A phenylalanine on one of the target's helices lies at the heart of this binding site, beside a tyrosine and small hydrophobic residues, with charged side chains around the edges. The target is a DUF1018 domain-containing protein from Bacteroidales, and the binder is a helical minibinder of 89 residues. All structures and outcomes here are model predictions, and none has been checked by experiment.

The target's sequence is: MTEFERGAKVRRINTLMSACRLIPNRTDILALWDARSYDELTDNEIVALQAYMEFAHRAKTTPATDAIRRLRSQVLAHLTKLGMYASPEDWTKVNRFLLQRRICGRLLYMLDAQELQALVRKLRAIGDKKPATTSRPSVQVTPIYIIPGGGPTVVN

The binder starts as: MTKKEKKKAKKLTKKVKKEIKKGKAFSKKDISKLYNSLAKLYNKAKDDKPKRRFFRMGLINLQLIKSNGKFDGMDDFFEVIENYLDDLD

Predicted structure:
Amino acid sequence: MTEFERGAKVRRINTLMSACRLIPNRTDILALWDARSYDELTDNEIVALQAYMEFAHRAKTTPATDAIRRLRSQVLAHLTKLGMYASPEDWTKVNRFLLQRRICGRLLYMLDAQELQALVRKLRAIGDKKPATTSRPSVQVTPIYIIPGGGPTVVN
Amino acid sequence: MTKKEKKKAKKLTKKVKKEIKKGKAFSKKDISKLYNSLAKLYNKAKDDKPKRRFFRMGLINLQLIKSNGKFDGMDDFFEVIENYLDDLD
């Protein structure tokens, strides 16, 4: 890929982040690739990041079913109980939490019904514990069968 | 060792590219098979940070494709996957 072509892709990524109101979450999104800036990404990783941002934009503009809206509302309710709320203008906290790979590595509107149901169960379990808030128990529910049909088996 | 799994991943990637080129909804089953195949390659690359980063990139976007279906730029993504697998020793 030429530098000109790479520059065009980076500009498209920034345009998509702006359209999705994700500029405040740029570092959280880059962290999915263990990167702190676009300059740390290879040309192939820039292509993948653009694909991710095209998905995010498409998902944001796609009308949700009533079932999906209800599940998203349940997730937001649990997040509020955990001290993570979103206002209409500011989703930064909620997005930062969800963008963590151990949570889901995606935005709320990028999850399907099965993924939303699994997230509700996960958030309920977090809220029901009096946990050591900074450490994870060595829980064997990690990856292999939590989400049938190719869920994130590599979710730590 | 990973030679068999690399060959499987290449075959699945080509199959998915054909489905996209035809403009059809692709099989969620084929995406899941490719996801699992790349996940095995990811786990075997644990000491190779650039390889792990590449496969993780692939896994994230395959999960998105399964959840959300077709998107603009999908051809470029699968081309990148195929070319990387072709160059992989």

The binder's third helix lies across the site, from the target's W33 to that phenylalanine, F55, with the following loop and fourth helix alongside. Each variant is made from the current lead and compared with it, beginning with the starting design.

What does R56Y, in the binder's third helix, do?

It is predicted to impair binding severely. The binder's R56 forms a salt bridge with the target's D34, hydrogen-bonds to the L32 backbone and rests against R101 despite their like charges. With tyrosine, the model finds no reliable placement for the binder. A neutral ring cannot make the salt bridge, which probably matters more than relieving the repulsion.

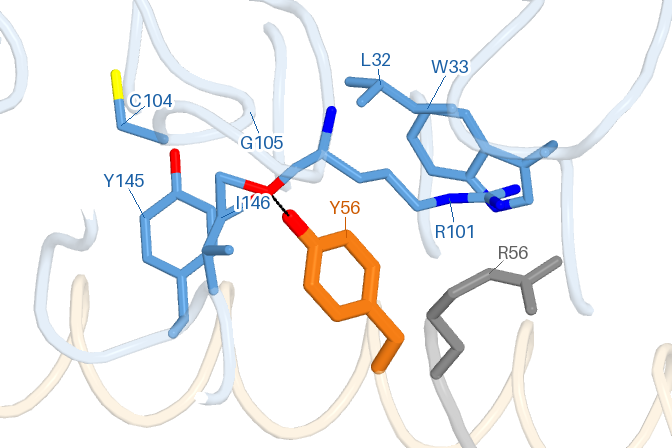
R56Y near the target's L32, W33 and R101, with the old side chain in gray, the new one in orange and target residues in blue. Each close-up shows one of several predicted models, with close polar atoms joined by dashes; some don't hold up in repeat predictions, and the text doesn't count them.

How does R56W+F71L fare?

This variant underperforms badly in silico, and its binding mode is uncertain. Tryptophan also removes the charge facing the target's D34, while leucine replaces a loop phenylalanine that sits against the target's A51 and F55. The first loss echoes R56Y, but the two changes cannot be separated here.

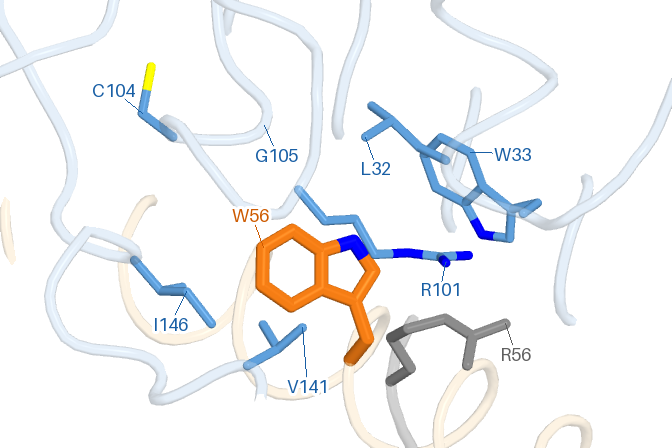
R56W with the target's L32, W33 and R101.

What happens with F77R, in the fourth helix?

The binder is predicted to bind far more weakly. Its F77 only grazes the target's V47 and A51, yet with arginine no convincing complex emerges. So light a contact hardly explains the loss. A charge may be unwelcome beside this nonpolar patch, or the ring may support the binder's own fold.

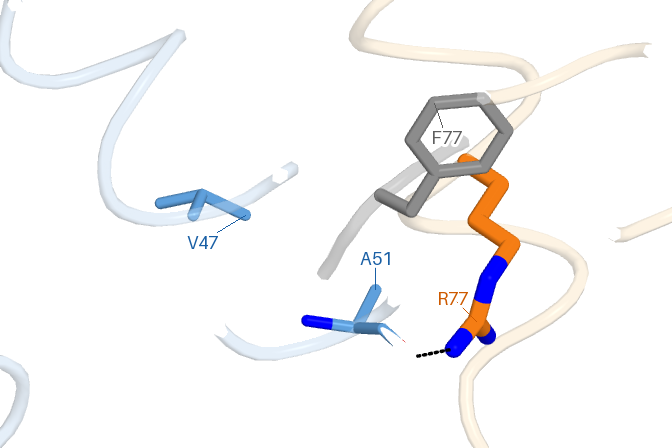
F77R beside the target's V47 and A51.

And Y35S, in the second helix?

It too is predicted to impair binding greatly. The binder's Y35 only brushes the target's G151 to V154, near the chain's end, but the serine variant has no dependable docking. The contacts leave this unexplained, though losing a large ring could loosen the packing between the binder's helices.

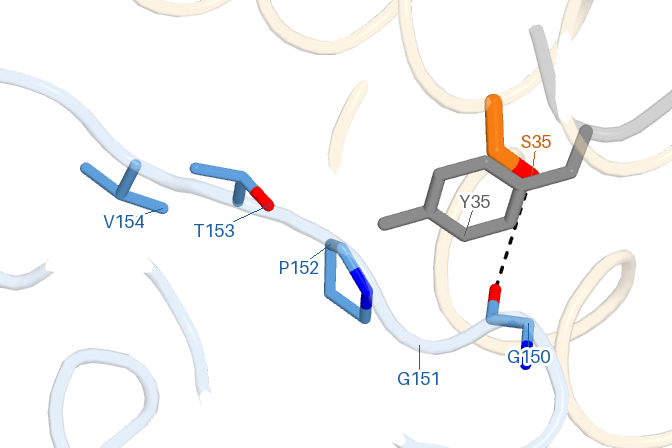
Y35S near the target's stretch from G150 to V154.

Where does N68K, at the end of the third helix, lead?

The variant underperforms in silico. The binder's N68 lies against the target's F55 and hydrogen-bonds to the backbone of M110. Lysine keeps the F55 contact but loses that bond, and the binder shifts, with the backbone of K68 now bonding to the target's R58. The short amide may suit this spot better than a long, charged chain.

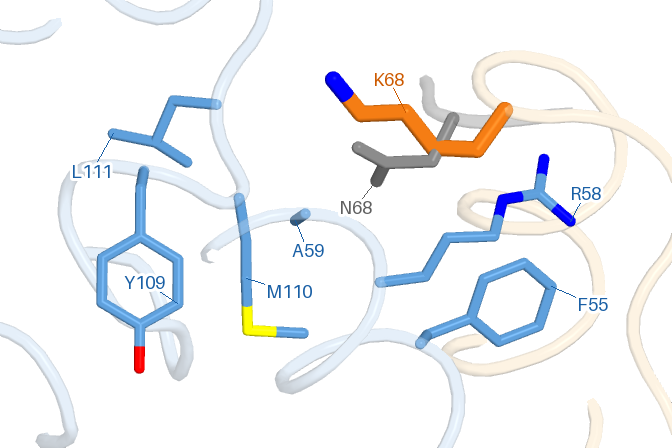
N68K among the target's F55, R58 and M110.

What comes of S67T+F71Y?

Predicted binding is weaker. The binder's S67 hydrogen-bonds to the target's E115, and its F71 sits against A51 and F55. Both changes are conservative, adding a methyl group and a hydroxyl respectively, yet the binder's position becomes uncertain. Either addition could crowd its neighbours, and this variant cannot say which.

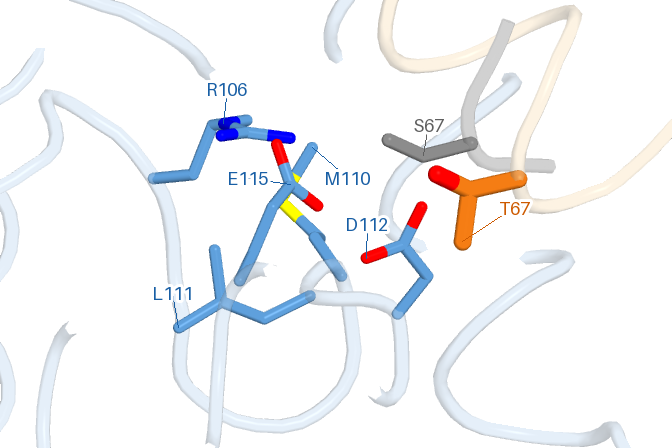
S67T with the target's R106, D112 and E115.

How does the third helix take R53Y?

The change is predicted to impair binding by a wide margin. The binder's R53 makes a salt bridge with the target's E45, lies along W33, and hydrogen-bonds to the backbones of W33 and E40. With tyrosine, the model cannot settle on a complex. A ring could plausibly cover W33, but it lacks the charge and the spread of hydrogen-bond donors that suit this acidic corner.

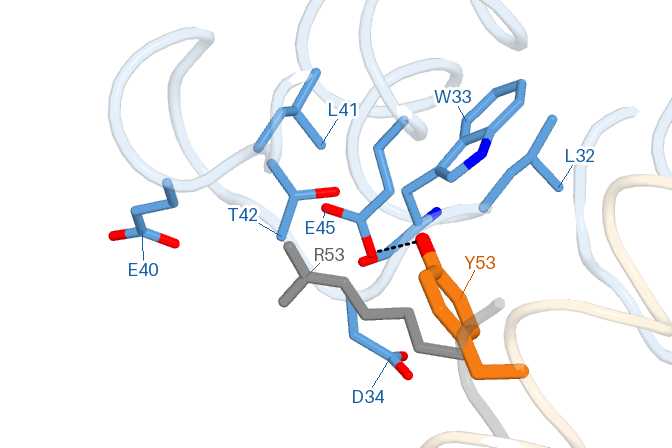
R53Y among the target's W33, E40 and E45.

What is the effect of N36R, in the second helix?

This variant is predicted to bind more weakly. Neither asparagine nor arginine keeps a lasting contact with the target here. Elsewhere, the binder's N68 loses its hydrogen bond to the target's M110 backbone, so the effect may be indirect, and the local contacts offer no reason for it.

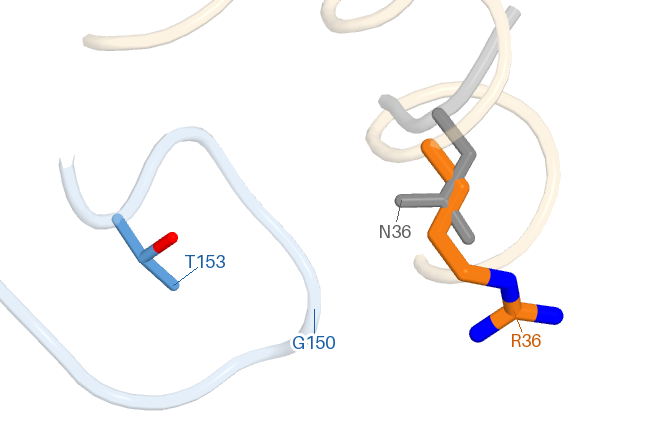
N36R near the target's G150 and T153.

What about R56H+D76T?

The pair underperforms heavily in silico and yields no trustworthy arrangement. It removes the binder's side of the salt bridges from R56 to the target's D34 and from D76 to the target's K9. Histidine is shorter than arginine and mostly neutral, so the result fits the other replacements of R56, although the share owed to D76T is unknown.

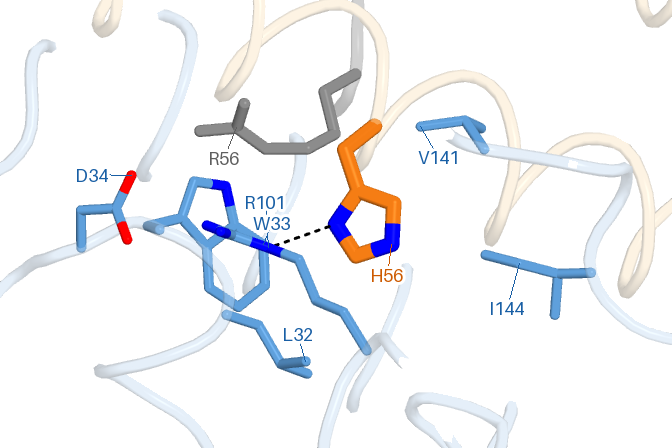
R56H with the target's L32, D34 and R101.

How does L64I+K70I compare?

It outperforms the starting design in silico and becomes the current lead. In the third helix, I64 touches the same target residues as leucine did: Y52, F55, R106 and M110. In the loop, the binder's backbone bond from position 70 to the target's R58 disappears, and I70 has no stable contact.

Nearby, the binder's N61 gains contact with Y52 and its F77 settles against A51, while F71 leaves A51 and N68 loses its bond to M110. A subtly better seating on the hydrophobic patch may be responsible, but neither change can claim it alone.

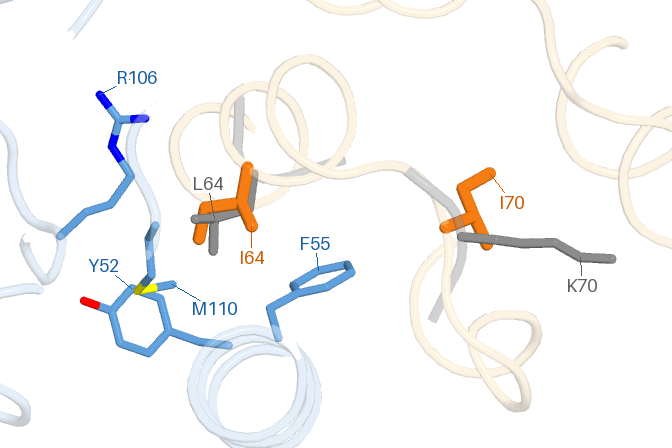
L64I and K70I with the target's Y52, F55, R106 and M110.

What follows from N61G+F71Y?

Binding is predicted to be much weaker than for the current lead. The binder's N61 hydrogen-bonds to the target's A48 backbone and touches Y52 and F55, and glycine keeps none of this. Y71 stays against F55 but loses the contact F71 had with R58. The binder shifts, and its F77 comes away from A51. Glycine probably leaves a gap and destabilizes the helix, though the tyrosine may also contribute.

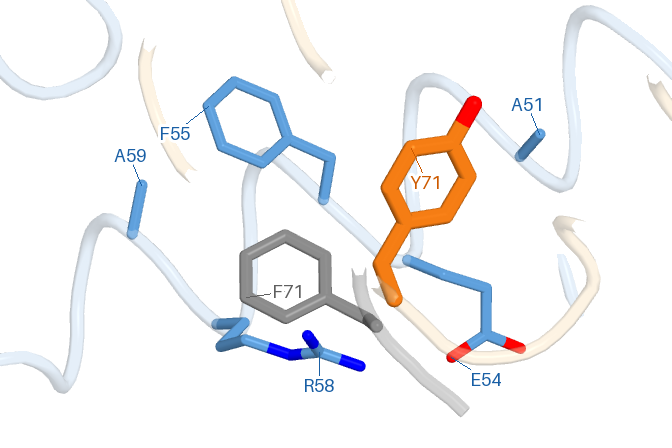
F71Y beside the target's A51, F55 and R58.

How does R53E+I64A turn out?

It underperforms drastically in silico, with no clear binding mode. Glutamate puts a negative charge where the binder's R53 paired with the target's E45. Alanine removes most of the side chain that reached the target's Y52, F55, R106 and M110. Repulsion and an unfilled hollow are both plausible causes.

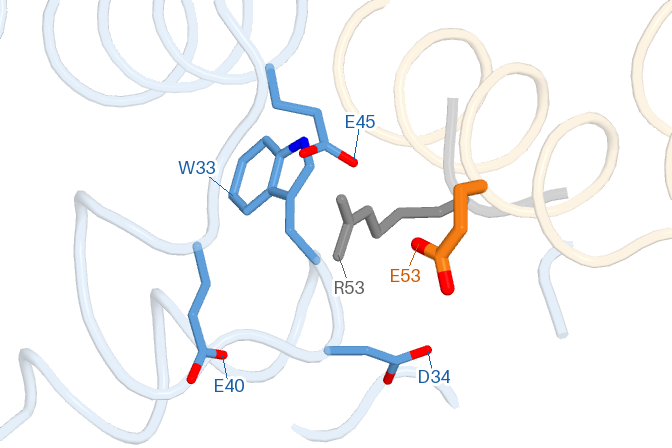
R53E among the target's W33, D34, E40 and E45.

What does I60L+Q63R bring to the third helix?

The combination is predicted to impair binding. The binder's L60 keeps the contact isoleucine had with the target's Y52 and adds one with R106. R63 still touches R106, but it loses glutamine's hydrogen bond to E115 and sets one positive charge beside another. That looks like the likelier cost, although neither change is tested alone.

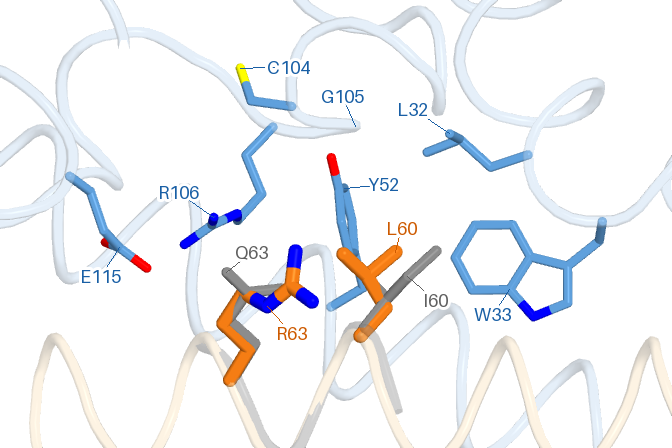
I60L and Q63R with the target's Y52, R106 and E115.

What happens when S67H is made?

Predicted binding is far weaker. In the current lead, the binder's S67 nestles against the target's D112 and hydrogen-bonds to E115. With histidine, the model cannot place the binder reliably. Together with the earlier threonine variant, this suggests that there is little room for anything larger than serine.

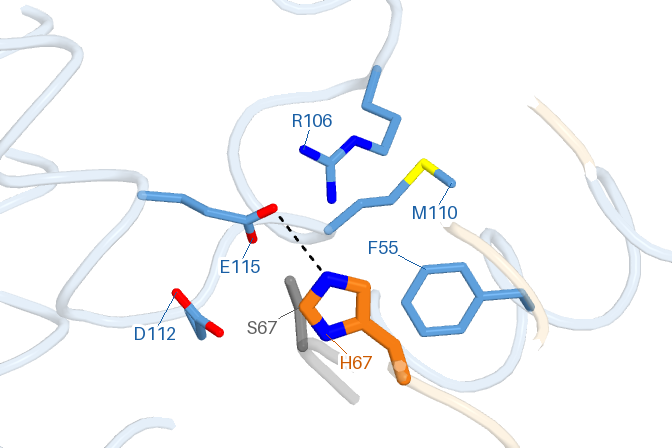
S67H near the target's R106, D112 and E115.

And I65M, also in the third helix?

This change is predicted to improve binding, and the variant takes over as the current lead. Like isoleucine, methionine lies against the target's F55, but its flexible, unbranched chain may fit the ring better and favors a helix. Elsewhere, the binder's F54 meets the target's N44, S67 hydrogen-bonds to R106 and D72 forms a salt bridge with R58, while Q63 loses touch with R106.

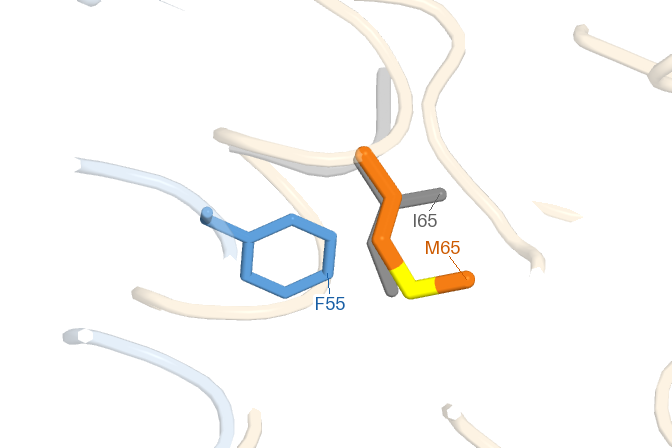
I65M against the target's F55.

What does V80A+Y84F do in the fourth helix?

It outperforms the current lead in silico, and both changes are kept. The binder's A80 still touches the target's N44 and V47, and F84, like tyrosine, only skims N44. The binder's F54 gains contact with E45, and the backbones of N68 and I70 bond to R58. Meanwhile S67 loses its bonds to R106 and E115, and D72 its salt bridge. Trimming these side chains may let the binder settle differently, but the contacts do not show which change helps.

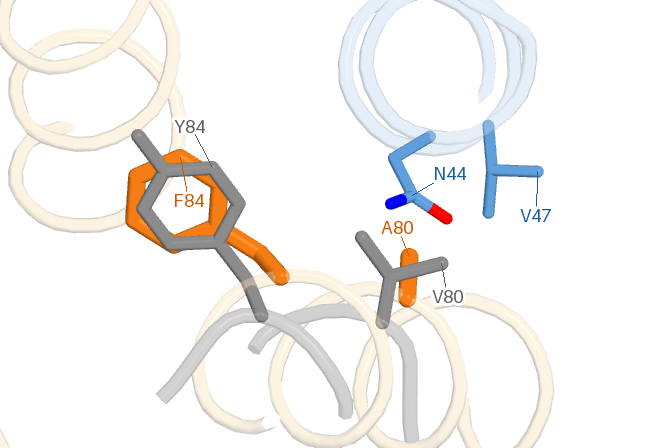
V80A and Y84F beside the target's N44 and V47.

This last variant is the best overall, carrying L64I+I65M+K70I+V80A+Y84F. It is predicted to bind far more tightly than the starting design, and its interface is modelled with confidence.

Its sequence is: MTKKEKKKAKKLTKKVKKEIKKGKAFSKKDISKLYNSLAKLYNKAKDDKPKRRFFRMGLINLQIMKSNGIFDGMDDFFEAIENFLDDLD

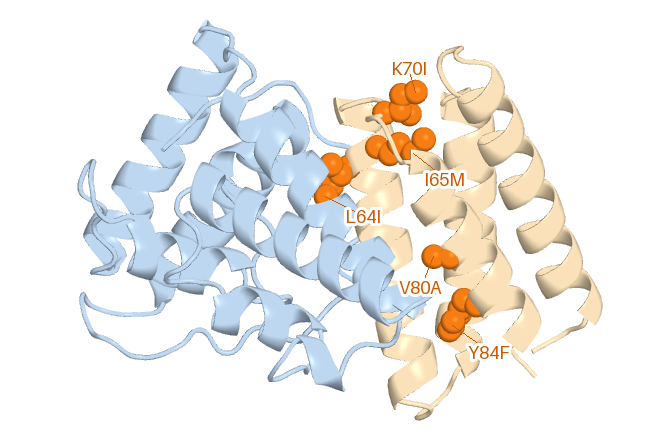
The final complex, with the target in pale blue, the binder in pale orange and side chains that differ from the start as orange spheres.

What, then, does this target want from a binder?

The predictions favor arginines at binder positions 53 and 56, paired with the target's E45 and D34. They also favor nonpolar cover for the target's central helix: the binder's M57 at A48 and L49, I60 at Y52, I64 between Y52, F55 and M110, M65, F71 and M74 around F55, and F77 at A48 and A51. A small side chain at 80 is compatible with N44 and V47. Polar support comes from the binder's N61 to the A48 backbone, Q63 to E115 and D76 to K9, and from its backbone at 68 and 70 to R58.

The predictions argue against replacing either arginine, enlarging S67, shrinking Y35 to serine, or adding positive charge at 36, 68 or 77. More tentatively, because these changes come only in pairs, they disfavor arginine at 63, very small residues at 61 or 64, and replacing F71. The computed gains come from modest swaps to nonpolar side chains that leave the two arginines in place.